# Side-chain swaps in a nanobody against PqqD

The target is coenzyme PQQ synthesis protein D (PqqD), a small bacterial protein involved in making the cofactor pyrroloquinoline quinone.

Target sequence: MSKPLLNKDFVLRKVCGLNVVLPTGANVKDFGGALNLNDTGALIYEQLQAGKTVEETVSALVAAYDVTPETALADVQETIESLREAGVVA

Starting nanobody (VHH): QVQLVESGGGSVQAGGSLRLSCAASGTLSSIRVMGWFRQAPGKEREGVAALRTRVGITYYADSVKGRFTVSLDNAKNTVYLQMNSLKPEDTALYYCAAARNPPYPVGSEGEYDYWGQGTQVTVSA

Predicted complex (target, then binder):
Amino acid sequence: MSKPLLNKDFVLRKVCGLNVVLPTGANVKDFGGALNLNDTGALIYEQLQAGKTVEETVSALVAAYDVTPETALADVQETIESLREAGVVA
Amino acid sequence: QVQLVESGGGSVQAGGSLRLSCAASGTLSSIRVMGWFRQAPGKEREGVAALRTRVGITYYADSVKGRFTVSLDNAKNTVYLQMNSLKPEDTALYYCAAARNPPYPVGSEGEYDYWGQGTQVTVSA
Repeated sequence: MSKPLLNKDFVLRKVCGLNVVLPTGANVKDFGGALNLNDTGALIYEQLQAGKTVEETVSALVAAYDVTPETALADVQETIESLREAGVVA
Repeated sequence: QVQLVESGGGSVQAGGSLRLSCAASGTLSSIRVMGWFRQAPGKEREGVAALRTRVGITYYADSVKGRFTVSLDNAKNTVYLQMNSLKPEDTALYYCAAARNPPYPVGSEGEYDYWGQGTQVTVSA
């Protein structure tokens, strides 16, 4: 998936050191609860929210952490799949 | 190989709290999810909570949402289950489990590759 589309009715907020994906608008009624992310997951979310491709997001992880591109790709893919399962990615 | 050792079980009155620990050792780089299961007498083992180890996403069974919290201390390779507002229905043998391929949301026991021995939690009325 080269450019996943995040549902605009979700926001990422950092509250007391916690990264939480929260529903807004129409999704408030249907969303089953907050989705927590660690700092790695939050970086991935921020890249996708900014419209970055999977490749660009992998590059951001490699630049920010001591991680191989293969591991970073797996983290990005897992995050996208988890977000899709939760309805955050269309 | 991965070894999982639970601790922190015990007896508590309804409304109380307990914190379970699961110390993980071995080849942990392949583990994508850590989870907690429980088995009450005469029942099948059921998923309670799961945490995706790489990105920190957590999932909970409906019966424990808002009361239980799963967390991971990467420095200690230890997964915790903080159990608050405990009910007699929470009485069970609690197991730590780990998987290389993450199930969704918590998943079933057949989807987990490694298991601890279990720690007993007893909640009296």

The site spans the target's L35–N38 loop, the helix that follows it, and a second helix carrying the acidic D75, E78, E81 and E85. Numbering is sequential along each chain, with no antibody scheme. All structures and binding effects here are computed, and none is measured at the bench.

Each mutant is built on and compared with the template, meaning the best design so far. Swaps are always in the binder.

## 1. Position 56

In the presence of G to T at position 56, predicted binding appears diminished. This CDR2 glycine only grazes the target's N36, L37 and N38, and the mutant cannot be placed reliably. A side chain may crowd that loop or disturb a backbone shape that suits glycine.

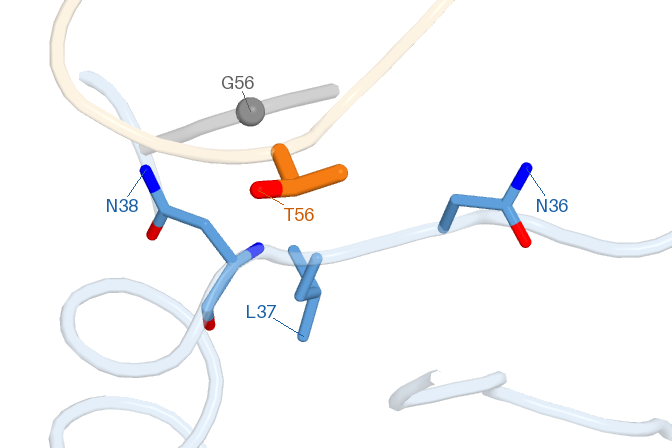
G to T at position 56, overlaid on the template's pose near target N36, L37 and N38, with the old side chain gray, the new one orange and target residues blue. Throughout, dashed lines are the polar contacts of just the one model drawn; the text follows the consensus of the predictions, so the two can differ.

## 2. Positions 32, 53, 54 and 104

Combining R to V at position 32, T to S at 53, R to K at 54 and Y to I at 104 is predicted to be unfavorable for binding. In the template, R32 (CDR1) forms a salt bridge with target E78, R54 (CDR2) forms one with D75, and Y104 (CDR3) contacts E85. No dependable pose remains. Weaker charge pairing could be responsible, but no swap is isolated.

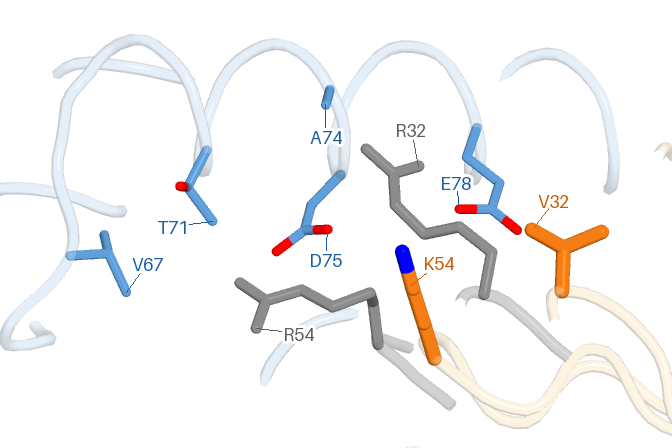
R to K at position 54 and R to V at 32, with target T71, A74, D75 and E78.

## 3. Position 58

With T to E at position 58, the modelled complex binds far more tightly than the template. Threonine hardly reaches target N36, whereas the longer glutamate packs against it and hydrogen-bonds to it. Elsewhere, binder R32 gains packing on A74, V55 on D75 and P102 on E78, suggesting that the whole interface seats better. This mutant becomes the template.

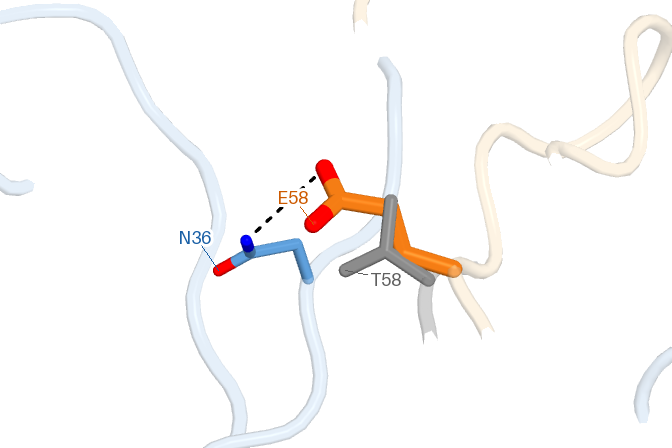
T to E at position 58, with target N36.

## 4. Position 56

With G to R at position 56, predicted binding appears greatly diminished. Glycine's light contact with the target's N36–N38 stretch gives way to an uncertain pose. As with threonine, lack of room is a plausible cause.

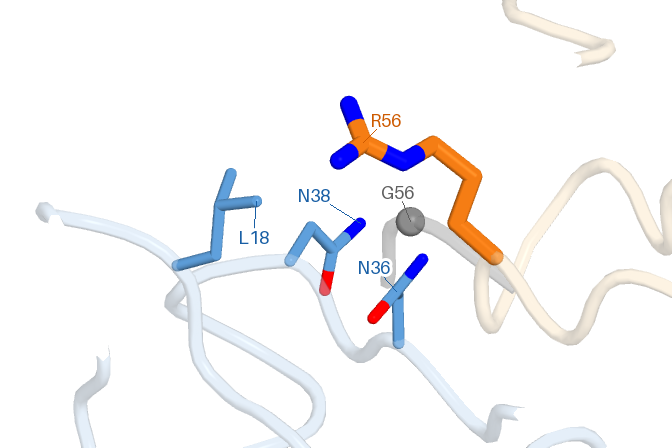
G to R at position 56, with target L18, N36 and N38.

## 5. Positions 52, 56, 59 and 104

Together, R to K at position 52, G to Y at 56, Y to E at 59 and Y to L at 104 are computed to be strongly unfavorable for binding. The model settles on no clear pose. The set shortens the CDR2 partner of target E78, adds bulk at the glycine and puts an acid near target E85, and any of these might contribute.

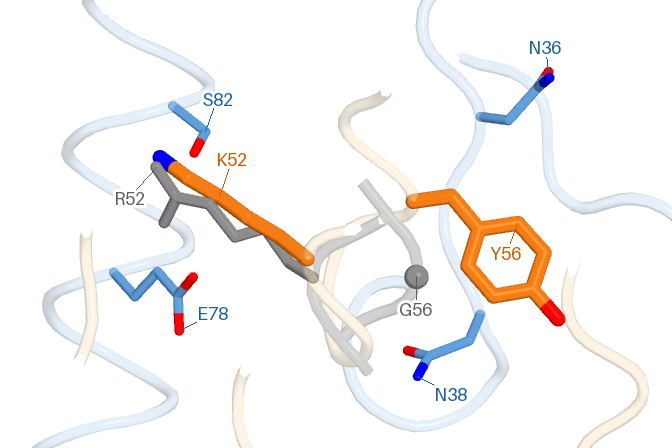
R to K at position 52 and G to Y at 56, with target N36, N38, E78 and S82.

## 6. Positions 32, 55, 57 and 104

With R to G at position 32, V to D at 55, I to T at 57 and Y to L at 104, the complex is expected to bind far less tightly than the template. Its geometry is unresolved. R32 can no longer pair with target D75 and E78, while polar groups replace the CDR2 hydrocarbon resting on G41, D75, L35 and L37. Aspartate beside D75 may add repulsion.

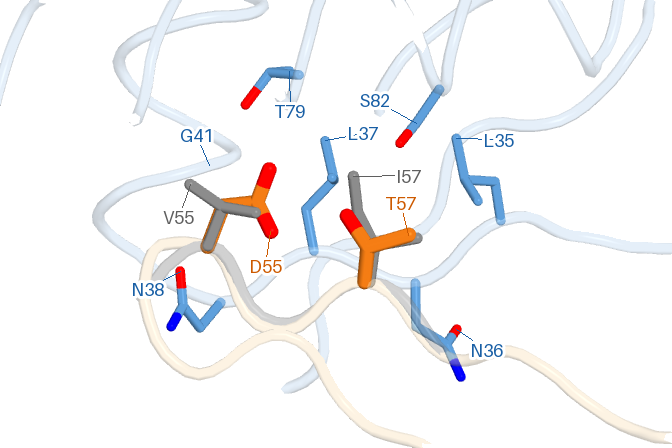
V to D at position 55 and I to T at 57, overlaid on the template's pose near target L35, L37, N38 and G41.

## 7. Position 104

In the presence of Y to I at position 104, predicted binding appears enhanced. Tyrosine packs on target E85, yet isoleucine makes no persistent target contact, so the contacts do not explain the gain. The swap, also part of mutant 2, is carried into the template.

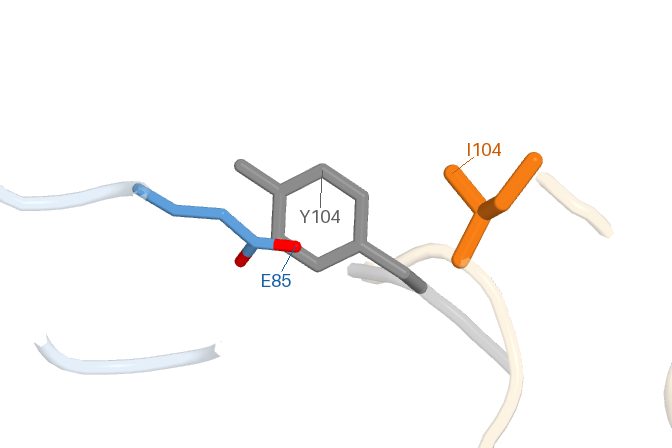
Y to I at position 104, with target E85.

## 8. Position 32

R to L at position 32 is predicted to be highly unfavorable for binding. Arginine lies against target A74 and forms salt bridges with D75 and E78. Leucine offers packing surface without charge and yields no trustworthy pose, suggesting that packing alone is insufficient.

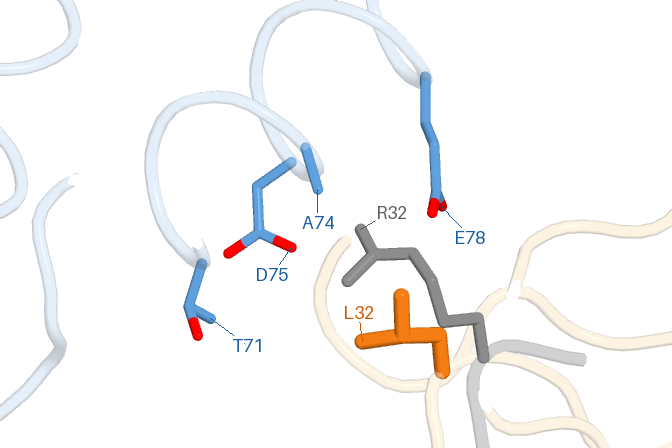
R to L at position 32, with target A74, D75 and E78.

## 9. Position 55

With V to T at position 55, the modelled complex binds much less tightly than the template. The backbone hydrogen bond to target N38 and the packing on G41 survive. Packing on D75 is lost, as is binder R32's packing on A74. Threonine resembles valine in shape, so the likely problem is a hydroxyl where a methyl fits better.

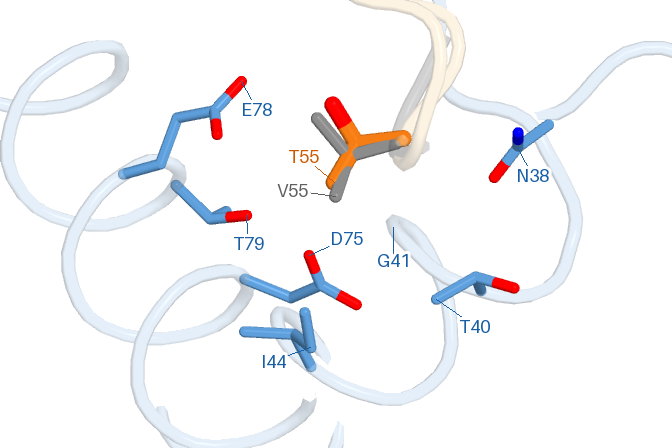
V to T at position 55, with target N38, G41, D75 and T79.

## 10. Position 32

With R to Y at position 32, computed binding appears sharply diminished. The mutant has no well-defined placement. Tyrosine can donate a hydrogen bond, but apparently cannot replace arginine's charge beside target D75 and E78.

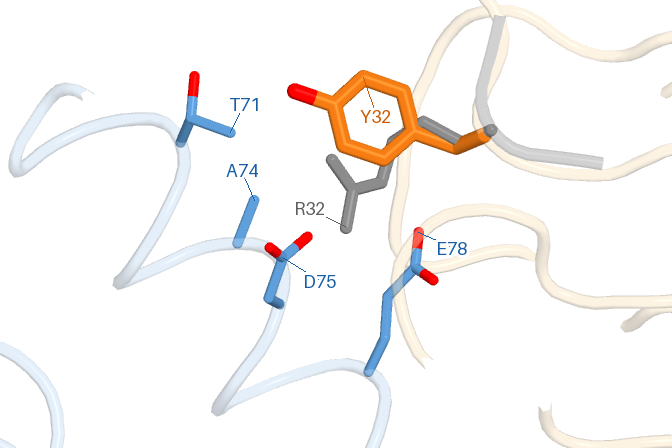
R to Y at position 32, with target A74, D75 and E78.

## 11. Positions 32, 52, 55 and 59

The set of R to Y at position 32, R to Y at 52, V to Y at 55 and Y to F at 59 is predicted to be very unfavorable for binding. No credible pose emerges. The swaps remove the arginines paired with target E78 and the groups through which R52 and Y59 hydrogen-bond to S82. The position 32 swap is damaging alone, so the others cannot be judged.

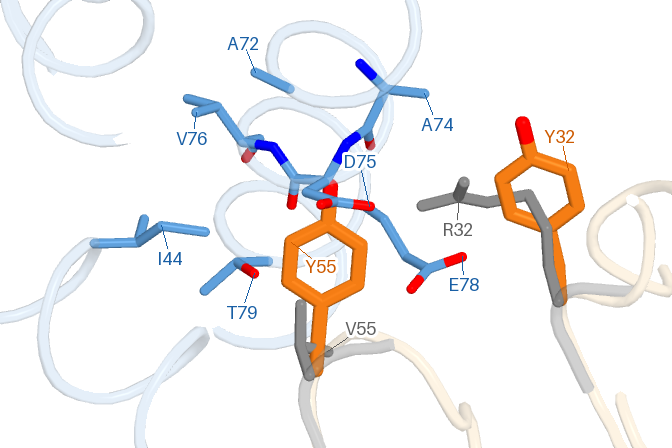
V to Y at position 55 and R to Y at 32, overlaid on the template's pose near target I44, A74, D75, E78 and T79.

## 12. Positions 32, 55, 56 and 57

With R to K at position 32, V to L at 55, G to S at 56 and I to L at 57, the complex is expected to bind far less tightly than the template. The pose is uncertain although charge and hydrophobic character are largely preserved. Shape may matter against the target's L37–N38 segment, or lysine may span D75 and E78 poorly.

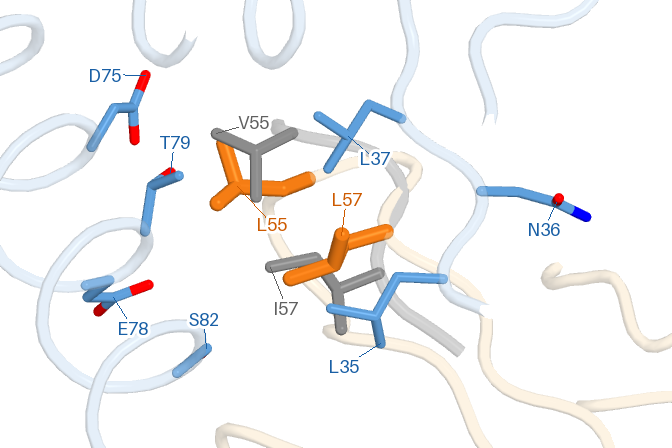
V to L at position 55 and I to L at 57, with target L35, L37, D75 and T79.

## 13. Position 52

In the presence of R to N at position 52, predicted binding appears much diminished. Arginine packs and pairs with target E78 and hydrogen-bonds to S82. Asparagine gives no reliable pose, probably because it lacks both the reach and the charge.

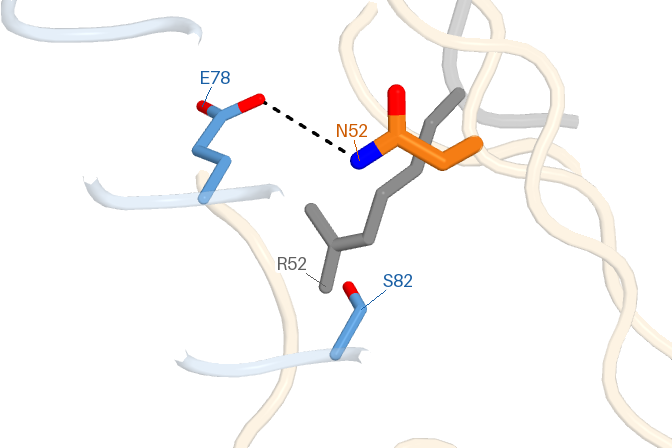
R to N at position 52, with target E78 and S82.

## 14. Position 57

I to K at position 57 is modelled as strongly unfavorable for binding. Isoleucine rests on target L37, and the lysine mutant cannot be positioned with confidence. Despite the acids nearby, this nonpolar patch seems a poor place for a positive charge.

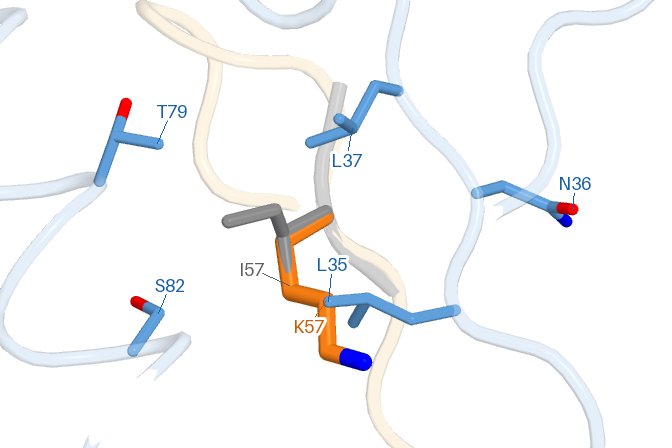
I to K at position 57, overlaid on the template's pose near target L35, L37 and S82.

## 15. Position 56

With G to R at position 56, now on the template carrying I104, the predicted complex binds far less tightly. As in mutant 4, the pose is unresolved, consistent with little room beside target N36–N38.

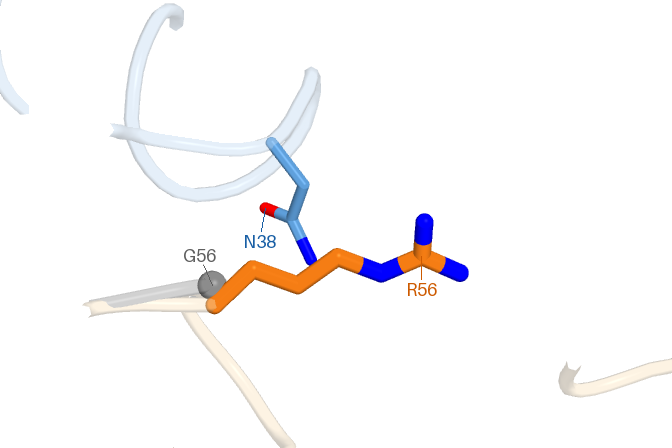
G to R at position 56, overlaid on the template's pose near target N38.

## 16. Positions 28, 32, 57 and 58

With L to I at position 28, R to Y at 32, I to T at 57 and E to T at 58, computed binding appears greatly diminished. No firm pose is found. L28 in CDR1 has no lasting target contact, but the other positions engage D75 and E78, L37, and N36. The set repeats a costly swap at 32 and reverses the gain at 58.

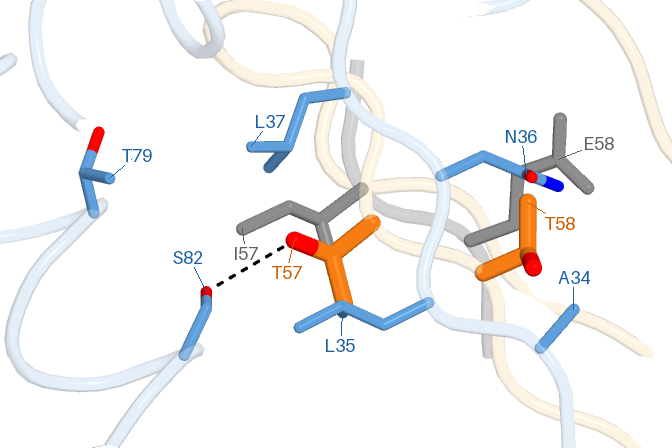
I to T at position 57 and E to T at 58, with target L35, N36 and L37.

## 17. Position 32

R to T at position 32 is predicted to be markedly unfavorable for binding. Short, neutral threonine cannot form arginine's salt bridges with target D75 and E78, and the pose is again undetermined. With leucine and tyrosine, this points to a need for charge and reach.

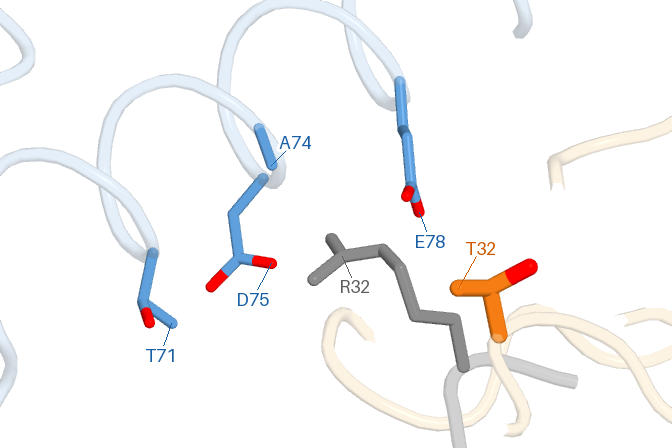
R to T at position 32, with target A74, D75 and E78.

## 18. Positions 55, 57, 59 and 109

With V to I at position 55, I to V at 57, Y to N at 59 and E to P at 109, the modelled complex binds more tightly than the template. I55 keeps the backbone bond to target N38 and the packing on D75, trading G41 for E78 and T79. V57 packs on L35 and S82 in place of L37.

The hydrogen bonds from binder positions 52 and 59 to S82 disappear. N59 only brushes E85, and CDR3 position 109 has no steady contact before or after. Better packing may explain the gain, though no single swap can be credited. All four are kept.

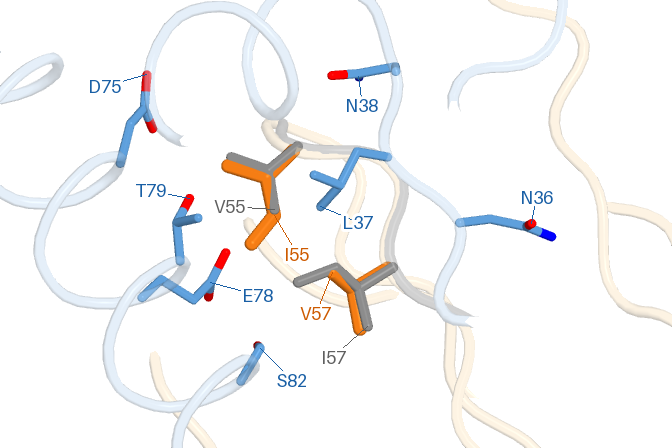
V to I at position 55 and I to V at 57, with target L37, N38, D75, E78, T79 and S82.

## The resulting design

Mutant 18 is the best overall, with a confidently modelled interface and far better predicted binding than the start. It carries I55, V57, E58, N59, I104 and P109.

Final sequence: QVQLVESGGGSVQAGGSLRLSCAASGTLSSIRVMGWFRQAPGKEREGVAALRTRIGVENYADSVKGRFTVSLDNAKNTVYLQMNSLKPEDTALYYCAAARNPPIPVGSPGEYDYWGQGTQVTVSA

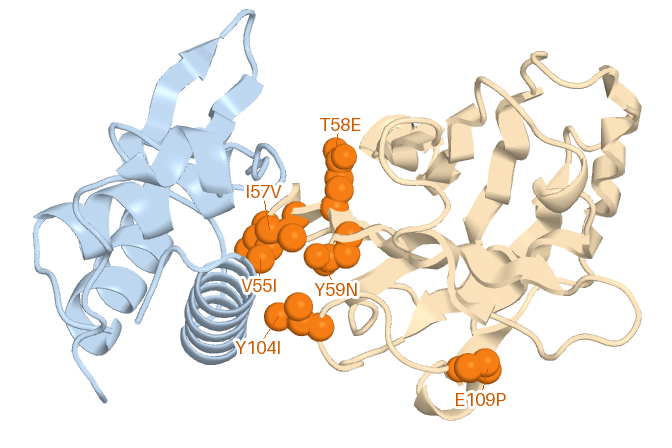
The whole final complex, with the target pale blue, the binder pale orange and side chains that differ from the start as orange spheres.

## What this target wants

The predictions favor arginines facing the acidic helix. Binder R32 pairs with target D75 and E78, R52 with E78, and R54 with D75. Single swaps support R32 and R52, while R54 is changed only in combination.

Along the target's loop, they favor glycine at binder position 56, flanked by nonpolar, beta-branched residues at 55 and 57, with the backbone of 55 bonded to N38. Glutamate at 58, reaching N36, gives the largest predicted gain. Isoleucine is preferred to tyrosine at 104 and, in the final design, packs on target E81, S82 and E85.

The changes to avoid, by these predictions, are neutral residues at 32 or 52, added bulk at 56, and polar or charged side chains at 55 or 57.